The target is beta-phosphoglucomutase from Streptococcus, possibly just one domain of it: MKGFLFDLDGVIADTASYHFAAWQKLVASHFQKSLPNKLEEATKGVSREDSLKVILNYLNISVTEDEFQKLLDEKISYTLLLWRD

The starting antibody Fv, with its heavy chain (HC) and light chain (LC) each numbered sequentially: VH: QVQLQQSGAELVRPGTSVKMSCKAAGYIFTDRDMGWIKQRPGHGLEWIGDIKPKNGKTNYNEKFKVKATLTADTSSVTAYMQLSSLTSEDSAIYYCTRVMSGNFDYWGQGTLVTVSA VL: DIVMTQSPSSLAMSVGQKVTLSCKSSQSLFDEKDGINELAWYQQKPGQSPKMLVYFVHILASGVPDRFIGSGSGTDFTLTISSVQAEDLADYFCQQSLGGKVTFGAGTKLELK

Predicted structure:
Amino acid sequence: MKGFLFDLDGVIADTASYHFAAWQKLVASHFQKSLPNKLEEATKGVSREDSLKVILNYLNISVTEDEFQKLLDEKISYTLLLWRD
Amino acid sequence: QVQLQQSGAELVRPGTSVKMSCKAAGYIFTDRDMGWIKQRPGHGLEWIGDIKPKNGKTNYNEKFKVKATLTADTSSVTAYMQLSSLTSEDSAIYYCTRVMSGNFDYWGQGTLVTVSA
Amino acid sequence: DIVMTQSPSSLAMSVGQKVTLSCKSSQSLFDEKDGINELAWYQQKPGQSPKMLVYFVHILASGVPDRFIGSGSGTDFTLTISSVQAEDLADYFCQQSLGGKVTFGAGTKLELK
Repeated sequence: MKGFLFDLDGVIADTASYHFAAWQKLVASHFQKSLPNKLEEATKGVSREDSLKVILNYLNISVTEDEFQKLLDEKISYTLLLWRD
Repeated sequence: QVQLQQSGAELVRPGTSVKMSCKAAGYIFTDRDMGWIKQRPGHGLEWIGDIKPKNGKTNYNEKFKVKATLTADTSSVTAYMQLSSLTSEDSAIYYCTRVMSGNFDYWGQGTLVTVSA
Repeated sequence: DIVMTQSPSSLAMSVGQKVTLSCKSSQSLFDEKDGINELAWYQQKPGQSPKMLVYFVHILASGVPDRFIGSGSGTDFTLTISSVQAEDLADYFCQQSLGGKVTFGAGTKLELK
């Protein structure tokens, strides 16, 4: 329950930094590429779907609809891992 | 649905000041810097500066450091630019624009300033 | 200041033609810290505000058609319109933001024949 963990702990956390770090790890794992830190602002306050579209456009990578959805789901896992650290 | 709504056109005299506004909607105002751009026919686009609404910090083009003053009011979700000591060279369209890592991803409709004796 | 030089200053095209617009900077726009070139392209249609087309050389802004293709690195950049449409009548500006200071090119006016 990732949203509840943030609320229950009462910790003021910058979840935007965890989200972008999760994208950076996902991209490194799946594509062996890196995302520049300056790309974070293009994804801040943007849905996961639209953020992934920006990221794939930056990388010049096309994926199937199924792989797109798998990447979205996997990104959530990376966000949770980074939060626990 | 990001929107930047600028104040109306201004007809002003040389030597006076003018203050224009840019009301933001559709995003968290303190998450992005607000930039200001001048456009005159034959002079293209000139960057004036940026302001961080979160803390009021500014980054000016040296050419405009004395001419322009940027402010922001988080309670009214509005950025402001004041131009001082107006001359005919200040007659232009002025845009507010949202900053995204040095890029300008959304623009207001512009405020026309006409400085006339 | 980094000077941005655009060419041509204007051109006239027919619908369906391929257009390549040039933007050259007086110094490299490559930010070694982030490994990215700090170059964007804007479109301004008559009577309208500028609209971002491309940022970081080749990333399409939201809602921009894929006929717009940004490329280049260092000091030499291009915006290609693979098949010009009637709605592409506009001024086109390149912009750099290296070091947090911004300059624009003087623009290229695209006209329809």

All structures and binding outcomes described here are computed predictions, and none comes from a laboratory measurement.

Q: LC Tyr55, a framework residue, rests against target Ala42. What does the edit Tyr55Phe do?

A: The modelled interaction gets stronger, and this mutant becomes the baseline, the design that subsequent edits are made on and compared with. Phe55 keeps the contact with Ala42. The ring probably suffices against alanine's methyl group, which offers a hydroxyl no hydrogen-bonding partner.

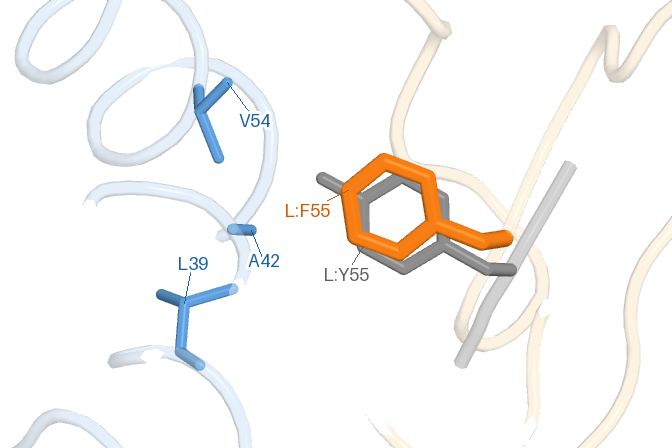
LC Tyr55Phe near target Leu39, Ala42 and Val54, with the old side chain in gray, the new one in orange and target residues in blue. Here and below, any dashes link polar atoms that lie close in one sampled model; only those that persist from model to model count as bonds in the text.

Q: LC Ile36, in CDR-L1, lies against target Pro36. How does Ile36Arg fare?

A: It ranks far worse, so Ile36 stays. The mutant cannot be placed on the target with confidence. A long, charged side chain is probably a poor partner for proline's nonpolar ring, and nearby target Lys38 may repel it.

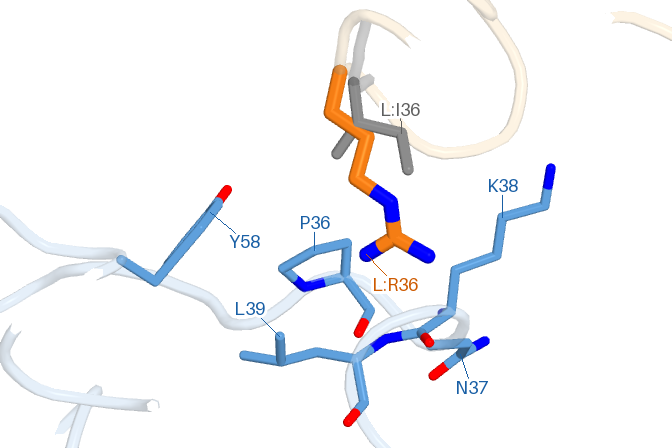
LC Ile36Arg, overlaid on the baseline's pose, with target Pro36, Asn37, Lys38, Leu39 and Tyr58.

Q: What if the same LC isoleucine beside target Pro36 becomes a neutral amide, through Ile36Asn?

A: The modelled interaction gets much weaker, and the edit is dropped. Again no reliable binding arrangement emerges. Since asparagine is neither large nor charged, the loss of nonpolar contact is the simplest explanation covering both mutants.

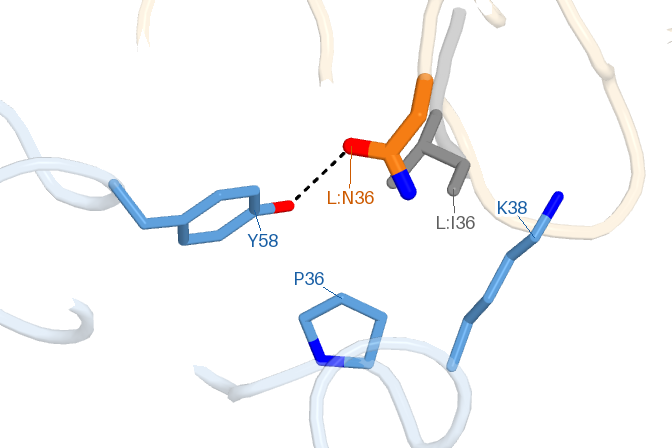
LC Ile36Asn with target Pro36, Lys38 and Tyr58.

Q: LC Asp31, in CDR-L1, forms a salt bridge with target Lys38. What comes of Asp31Thr?

A: The mutant ranks about the same, and the baseline keeps Asp31. Thr31 has no consistent contact with the target. This salt bridge thus appears dispensable, perhaps because LC Glu38 also pairs with the lysine.

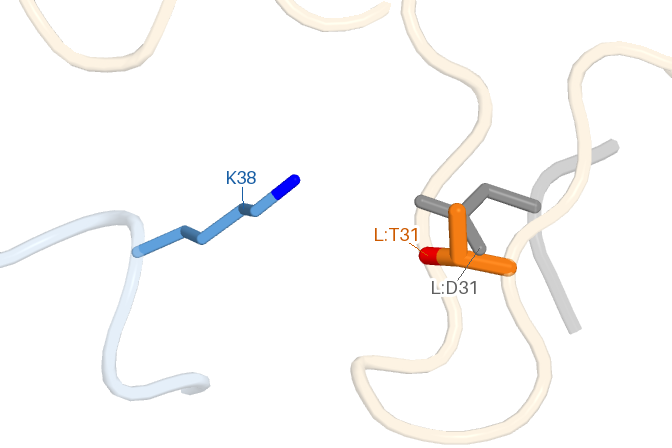
LC Asp31Thr beside target Lys38.

Q: LC Ile36 touches target Pro36, LC Glu38 in CDR-L1 lies against target Lys38 in a salt bridge, and LC His58 in CDR-L2 hydrogen-bonds to the backbone of target Tyr58. What happens with Ile36Val, Glu38Tyr and His58Leu together?

A: The combination ranks worse and is set aside. Val36 and Tyr38 both touch Lys38, while Leu58 only grazes target Asn57 and Tyr58. Lys38 loses its salt bridges to LC positions 31 and 38, and its backbone loses a hydrogen bond from HC Ser101. Target Glu41 gains a salt bridge with HC Arg32 and a hydrogen bond with HC Ser101. The polar losses seem to outweigh these gains, though no single edit can be blamed.

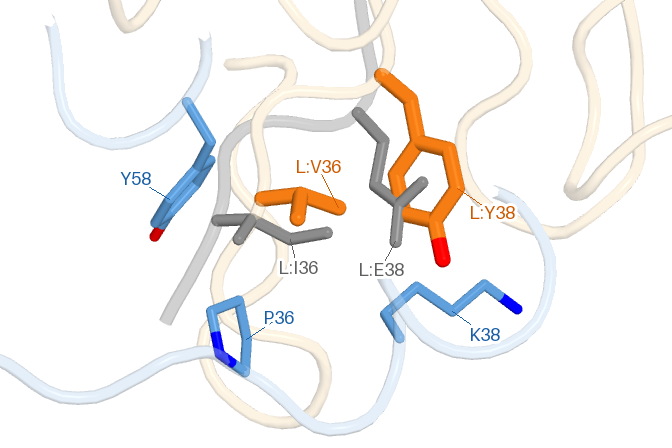
LC Ile36Val and Glu38Tyr with target Pro36, Lys38 and Tyr58.

Q: LC Asp34, in CDR-L1, sits against target Lys38. What is the effect of Asp34Leu?

A: A much weaker modelled interaction results, leaving the baseline unchanged. The mutant's position on the target is uncertain. Leucine branches much as aspartate does but lacks its charge, which suggests that this spot beside the lysine favors an acidic or at least polar group.

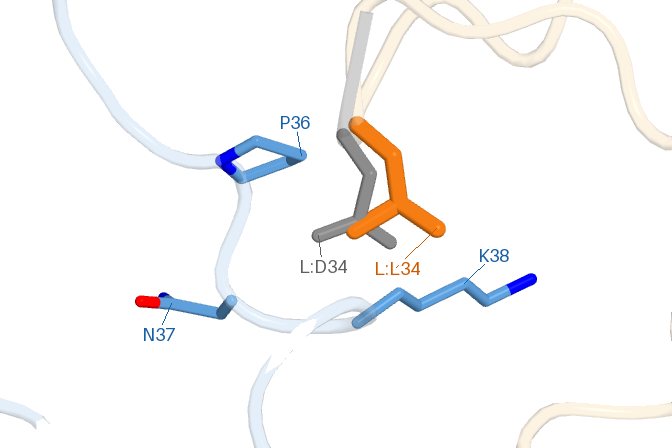
LC Asp34Leu, overlaid on the baseline's pose, with target Pro36, Asn37 and Lys38.

Q: LC Ile36 meets target Pro36, LC Glu38 pairs with target Lys38, and LC Phe56 in CDR-L2 covers target Lys38 and Leu39. How do Ile36Trp, Glu38Asp and Phe56Ile do as a set?

A: They rank far worse, and none is kept. There is no dependable model of the complex to inspect. Tryptophan may crowd the site, the shorter acid may fall short of the lysine, and isoleucine lacks the ring's broad face, but these effects cannot be separated.

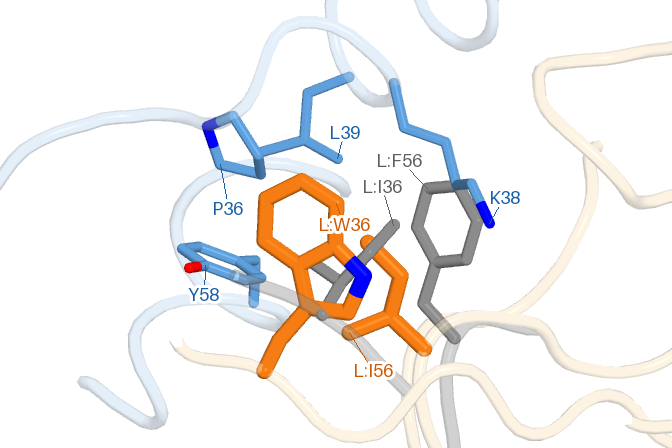
LC Phe56Ile and Ile36Trp with target Pro36, Lys38, Leu39 and Tyr58.

Q: LC Ile59, in CDR-L2, contacts target Asn57 and Tyr58 in the baseline. What does shortening it by one carbon, Ile59Val, do?

A: This mutant ranks better and becomes the baseline. Val59 still leans on Tyr58, though not on Asn57 in this model. No added contact explains the gain; the smaller side chain may simply let the loop settle more comfortably against the target helix.

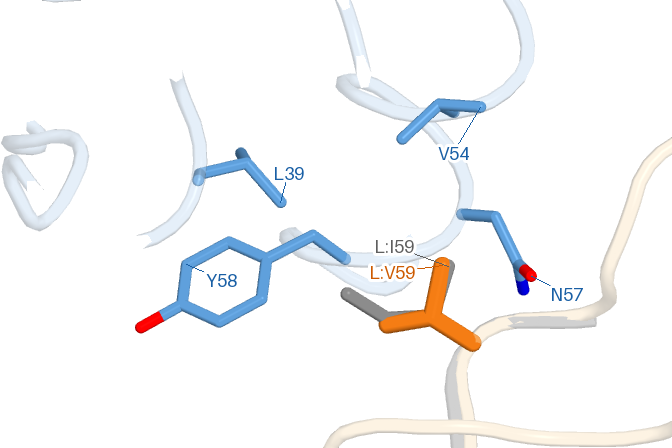
LC Ile59Val with target Leu39, Val54, Asn57 and Tyr58.

Q: LC His58 now hydrogen-bonds to the backbone of target Asn57 and Tyr58 and also rests on Tyr58. Where does His58Arg rank?

A: Far worse than the baseline, so His58 remains. Arg58 gives up those contacts and touches target Asn60 instead. Elsewhere, LC Asp34 gains a salt bridge with target Lys38, and LC Val59 reaches target Val54. These apparently cannot replace the backbone hydrogen bonds that the compact histidine is placed to make.

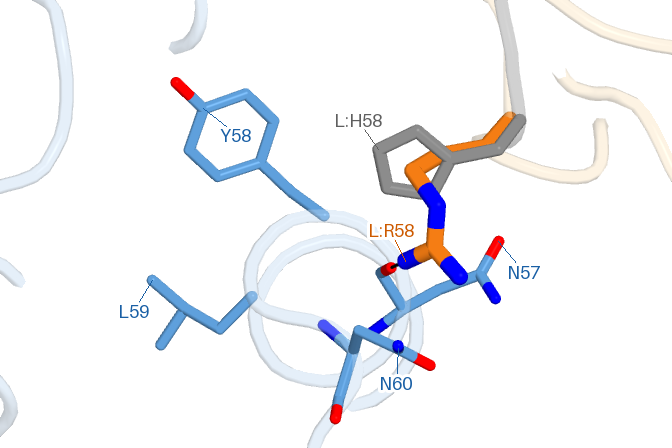
LC His58Arg with target Asn57, Tyr58, Leu59 and Asn60.

Q: HC Asp31 in CDR-H1 touches target Lys44, LC Asp34 touches target Lys38, and the backbone of LC Leu60 in CDR-L2 hydrogen-bonds to target Asn57. What follows from combining HC Asp31Gln, LC Asp34Glu and LC Leu60His?

A: The modelled interaction gets stronger, and all three edits enter the baseline. HC Gln31 only brushes target Glu41, and LC His60 retains the backbone bond. LC Glu34 lies against target Asn37 and Lys38 and hydrogen-bonds to the backbone of both. The longer acid's reach is a plausible contributor, but this mutant does not isolate it.

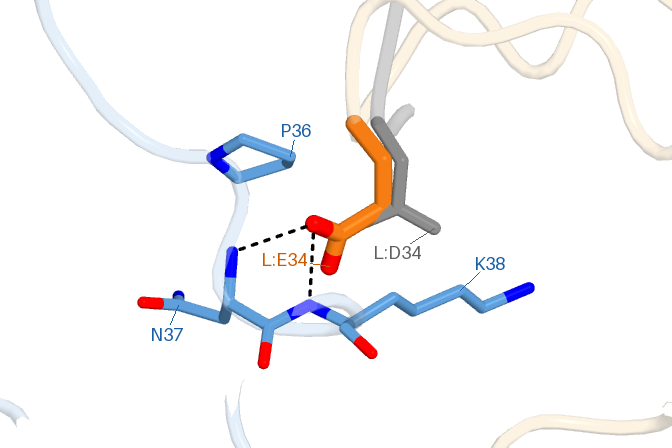
LC Asp34Glu with target Pro36, Asn37 and Lys38.

Q: LC Asp31 pairs with target Lys38, LC Glu34 holds the backbone of target Asn37 and Lys38, and LC Phe55 meets target Ala42. What about Asp31Lys, Glu34Gln and Phe55Leu at once?

A: The mutant ranks far worse and is discarded. Its binding geometry cannot be predicted reliably. Removing two acids and adding a positive charge near Lys38 probably spoils the charge match, and losing the aromatic ring may add to the cost.

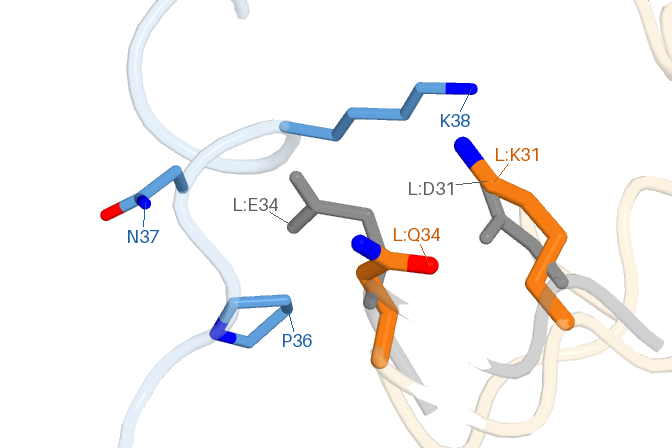
LC Glu34Gln and Asp31Lys, overlaid on the baseline's pose, with target Pro36, Asn37 and Lys38.

Q: In the current baseline, LC Val59 touches both target Asn57 and Tyr58. How does Val59Leu compare?

A: The modelled interaction gets much weaker, so Val59 stays. Leu59 touches the same residues, but neighboring LC His60 loses its backbone hydrogen bond to Asn57. Extra bulk may nudge the loop out of position, which would also fit valine's advantage over isoleucine.

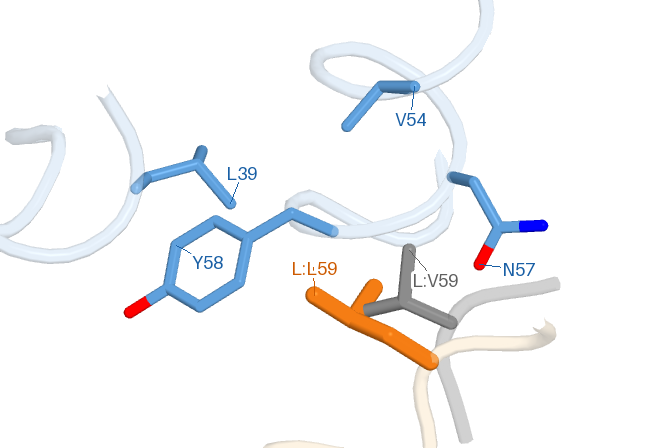
LC Val59Leu with target Leu39, Val54, Asn57 and Tyr58.

Q: HC Met100, in CDR-H3, lies across target Glu41 and Ala42. What does Met100Arg bring?

A: It ranks far worse and is not carried forward. Although arginine could in principle pair with Glu41, no trustworthy placement is found. Methionine's flexible, nonpolar chain probably fills a space that accommodates a bulky charged group poorly.

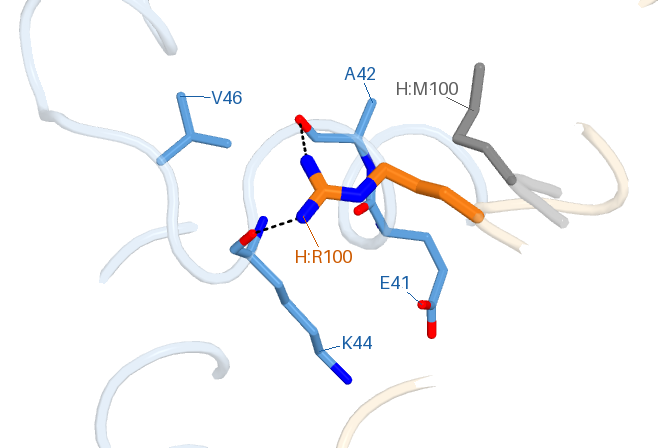
HC Met100Arg with target Glu41, Ala42, Lys44 and Val46.

Q: LC His58 still rests on target Tyr58 and bonds to the backbone of target Asn57 and Tyr58. What happens with His58Gln?

A: The modelled interaction gets weaker, and histidine is retained. Gln58 keeps the hydrogen bond to Tyr58 but loses the one to Asn57 and the packing against the tyrosine, while LC Val59 picks up target Val54. An amide seems to reproduce only part of what the ring does.

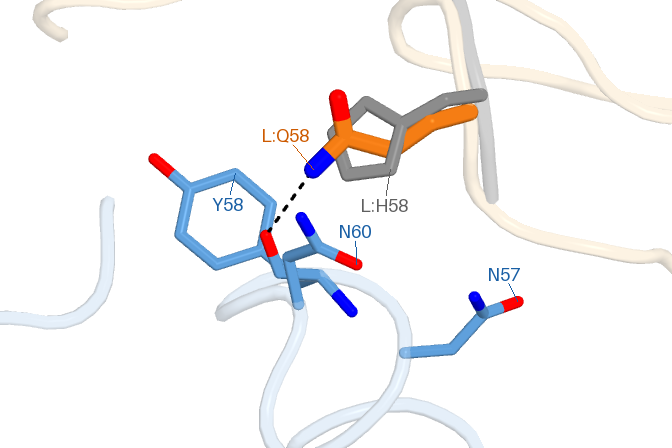
LC His58Gln with target Asn57, Tyr58 and Asn60.

Q: LC Asp31 has its salt bridge to target Lys38, LC Gly35 in CDR-L1 skims target Tyr58, and LC Phe55 sits on target Ala42. How do Asp31Asn, Gly35Ala and Phe55Ala fare together?

A: They rank far worse, and the baseline stands. Asn31 hardly reaches Lys38, Ala35 still only skims Tyr58, and Ala55 makes no lasting target contact. LC Ile36 also loses a contact it has with Lys38 in the baseline. Since LC Asp31Thr makes little difference, the missing ring or the loss of glycine's flexibility is the likelier cause, though neither is tested alone.

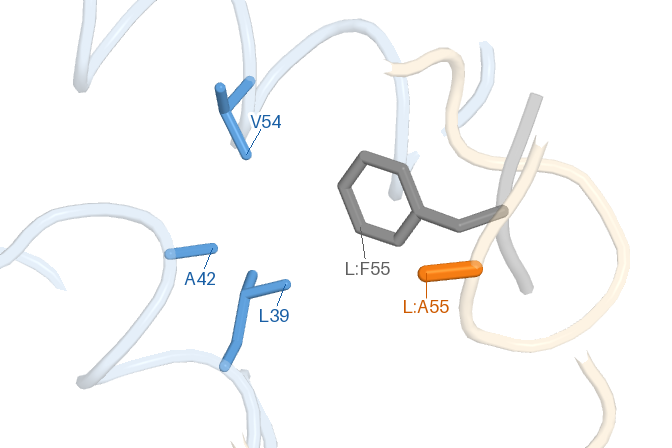
LC Phe55Ala with target Leu39, Ala42 and Val54.

Q: HC Ser101, in CDR-H3, touches target Lys38 and hydrogen-bonds to that residue's backbone, while its own backbone bonds to target Glu41. What does Ser101Arg do?

A: It makes the modelled interaction much weaker, so Ser101 is kept. The prediction settles on no convincing complex. Serine sits close to the target's main chain, where arginine probably lacks room and would bring a positive charge next to Lys38.

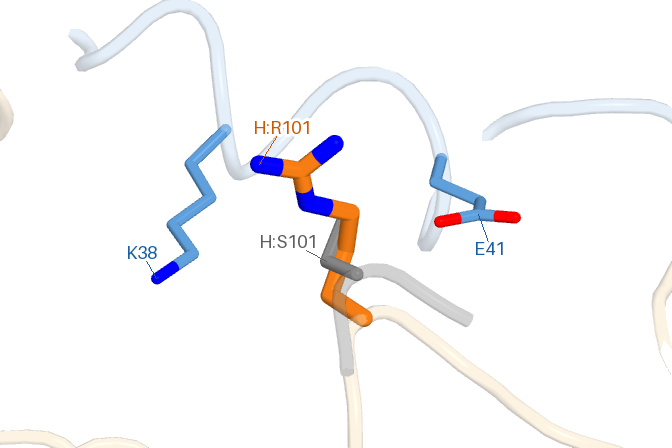
HC Ser101Arg with target Lys38 and Glu41.

Q: LC His60 hydrogen-bonds to target Asn57 through its own backbone. What is the result of His60Gln?

A: The mutant ranks worse, and His60 stays. Gln60 makes the same backbone bond, so the contacts do not explain the difference.

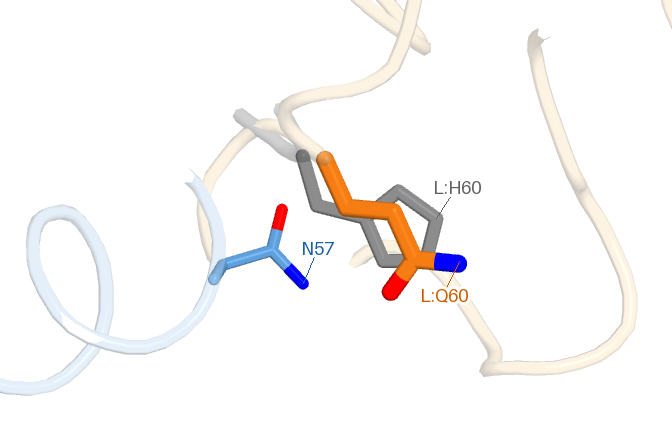
LC His60Gln beside target Asn57.

Q: LC Phe56 presses against target Lys38 and Leu39. How does Phe56Leu turn out?

A: The modelled interaction gets weaker, and the edit is left out. Leu56 touches target Tyr58 instead, and LC Asp31 loses its salt bridge to Lys38. As that bridge appears dispensable, the loss of the ring's broad contact with Lys38 and Leu39 is the more probable reason.

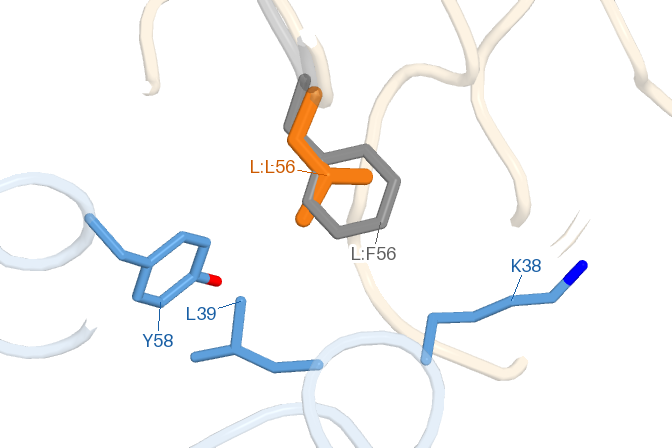
LC Phe56Leu with target Lys38, Leu39 and Tyr58.

Q: Which design ranks best overall?

A: It is the one carrying HC Asp31Gln with LC Asp34Glu, Tyr55Phe, Ile59Val and Leu60His. It ranks far better than the starting design, and its interface is predicted with confidence.

Its sequence is: VH: QVQLQQSGAELVRPGTSVKMSCKAAGYIFTQRDMGWIKQRPGHGLEWIGDIKPKNGKTNYNEKFKVKATLTADTSSVTAYMQLSSLTSEDSAIYYCTRVMSGNFDYWGQGTLVTVSA VL: DIVMTQSPSSLAMSVGQKVTLSCKSSQSLFDEKEGINELAWYQQKPGQSPKMLVFFVHVHASGVPDRFIGSGSGTDFTLTISSVQAEDLADYFCQQSLGGKVTFGAGTKLELK

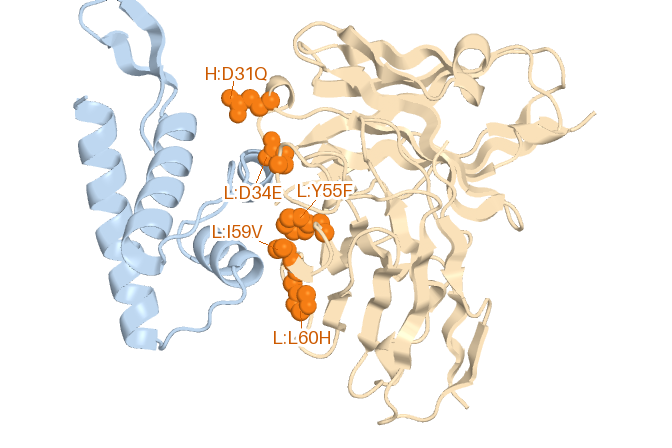
The whole final complex, with the target in pale blue, the binder in pale orange and the side chains that differ from the start as orange spheres.

Q: What does this target want from a binder?

A: Around target Lys38, the predictions favor acidic groups combined with nonpolar packing. LC Glu38 supplies a salt bridge and LC Glu34 reaches the target backbone, while LC Ile36 and the ring of LC Phe56 cover the lysine and its neighbors. The additional salt bridge from LC Asp31 seems optional.

Near target Glu41 and Ala42, they favor nonpolar methionine at HC 100, small serine at HC 101 and phenylalanine over tyrosine at LC 55. HC Arg32 also bonds to the backbone of Glu41, though no mutant tests it. Along target Asn57 and Tyr58, they favor a hydrogen-bonding histidine at LC 58, compact valine at LC 59 and, for unclear reasons, histidine over glutamine at LC 60.

The predictions argue against arginine at LC 36, LC 58, HC 100 or HC 101, against a polar replacement for LC Ile36, and against leucine at LC 34, 56 or 59. They also favor preserving the hydrogen bonds that involve either partner's backbone, since mutants that lose them rank worse even when new contacts appear elsewhere.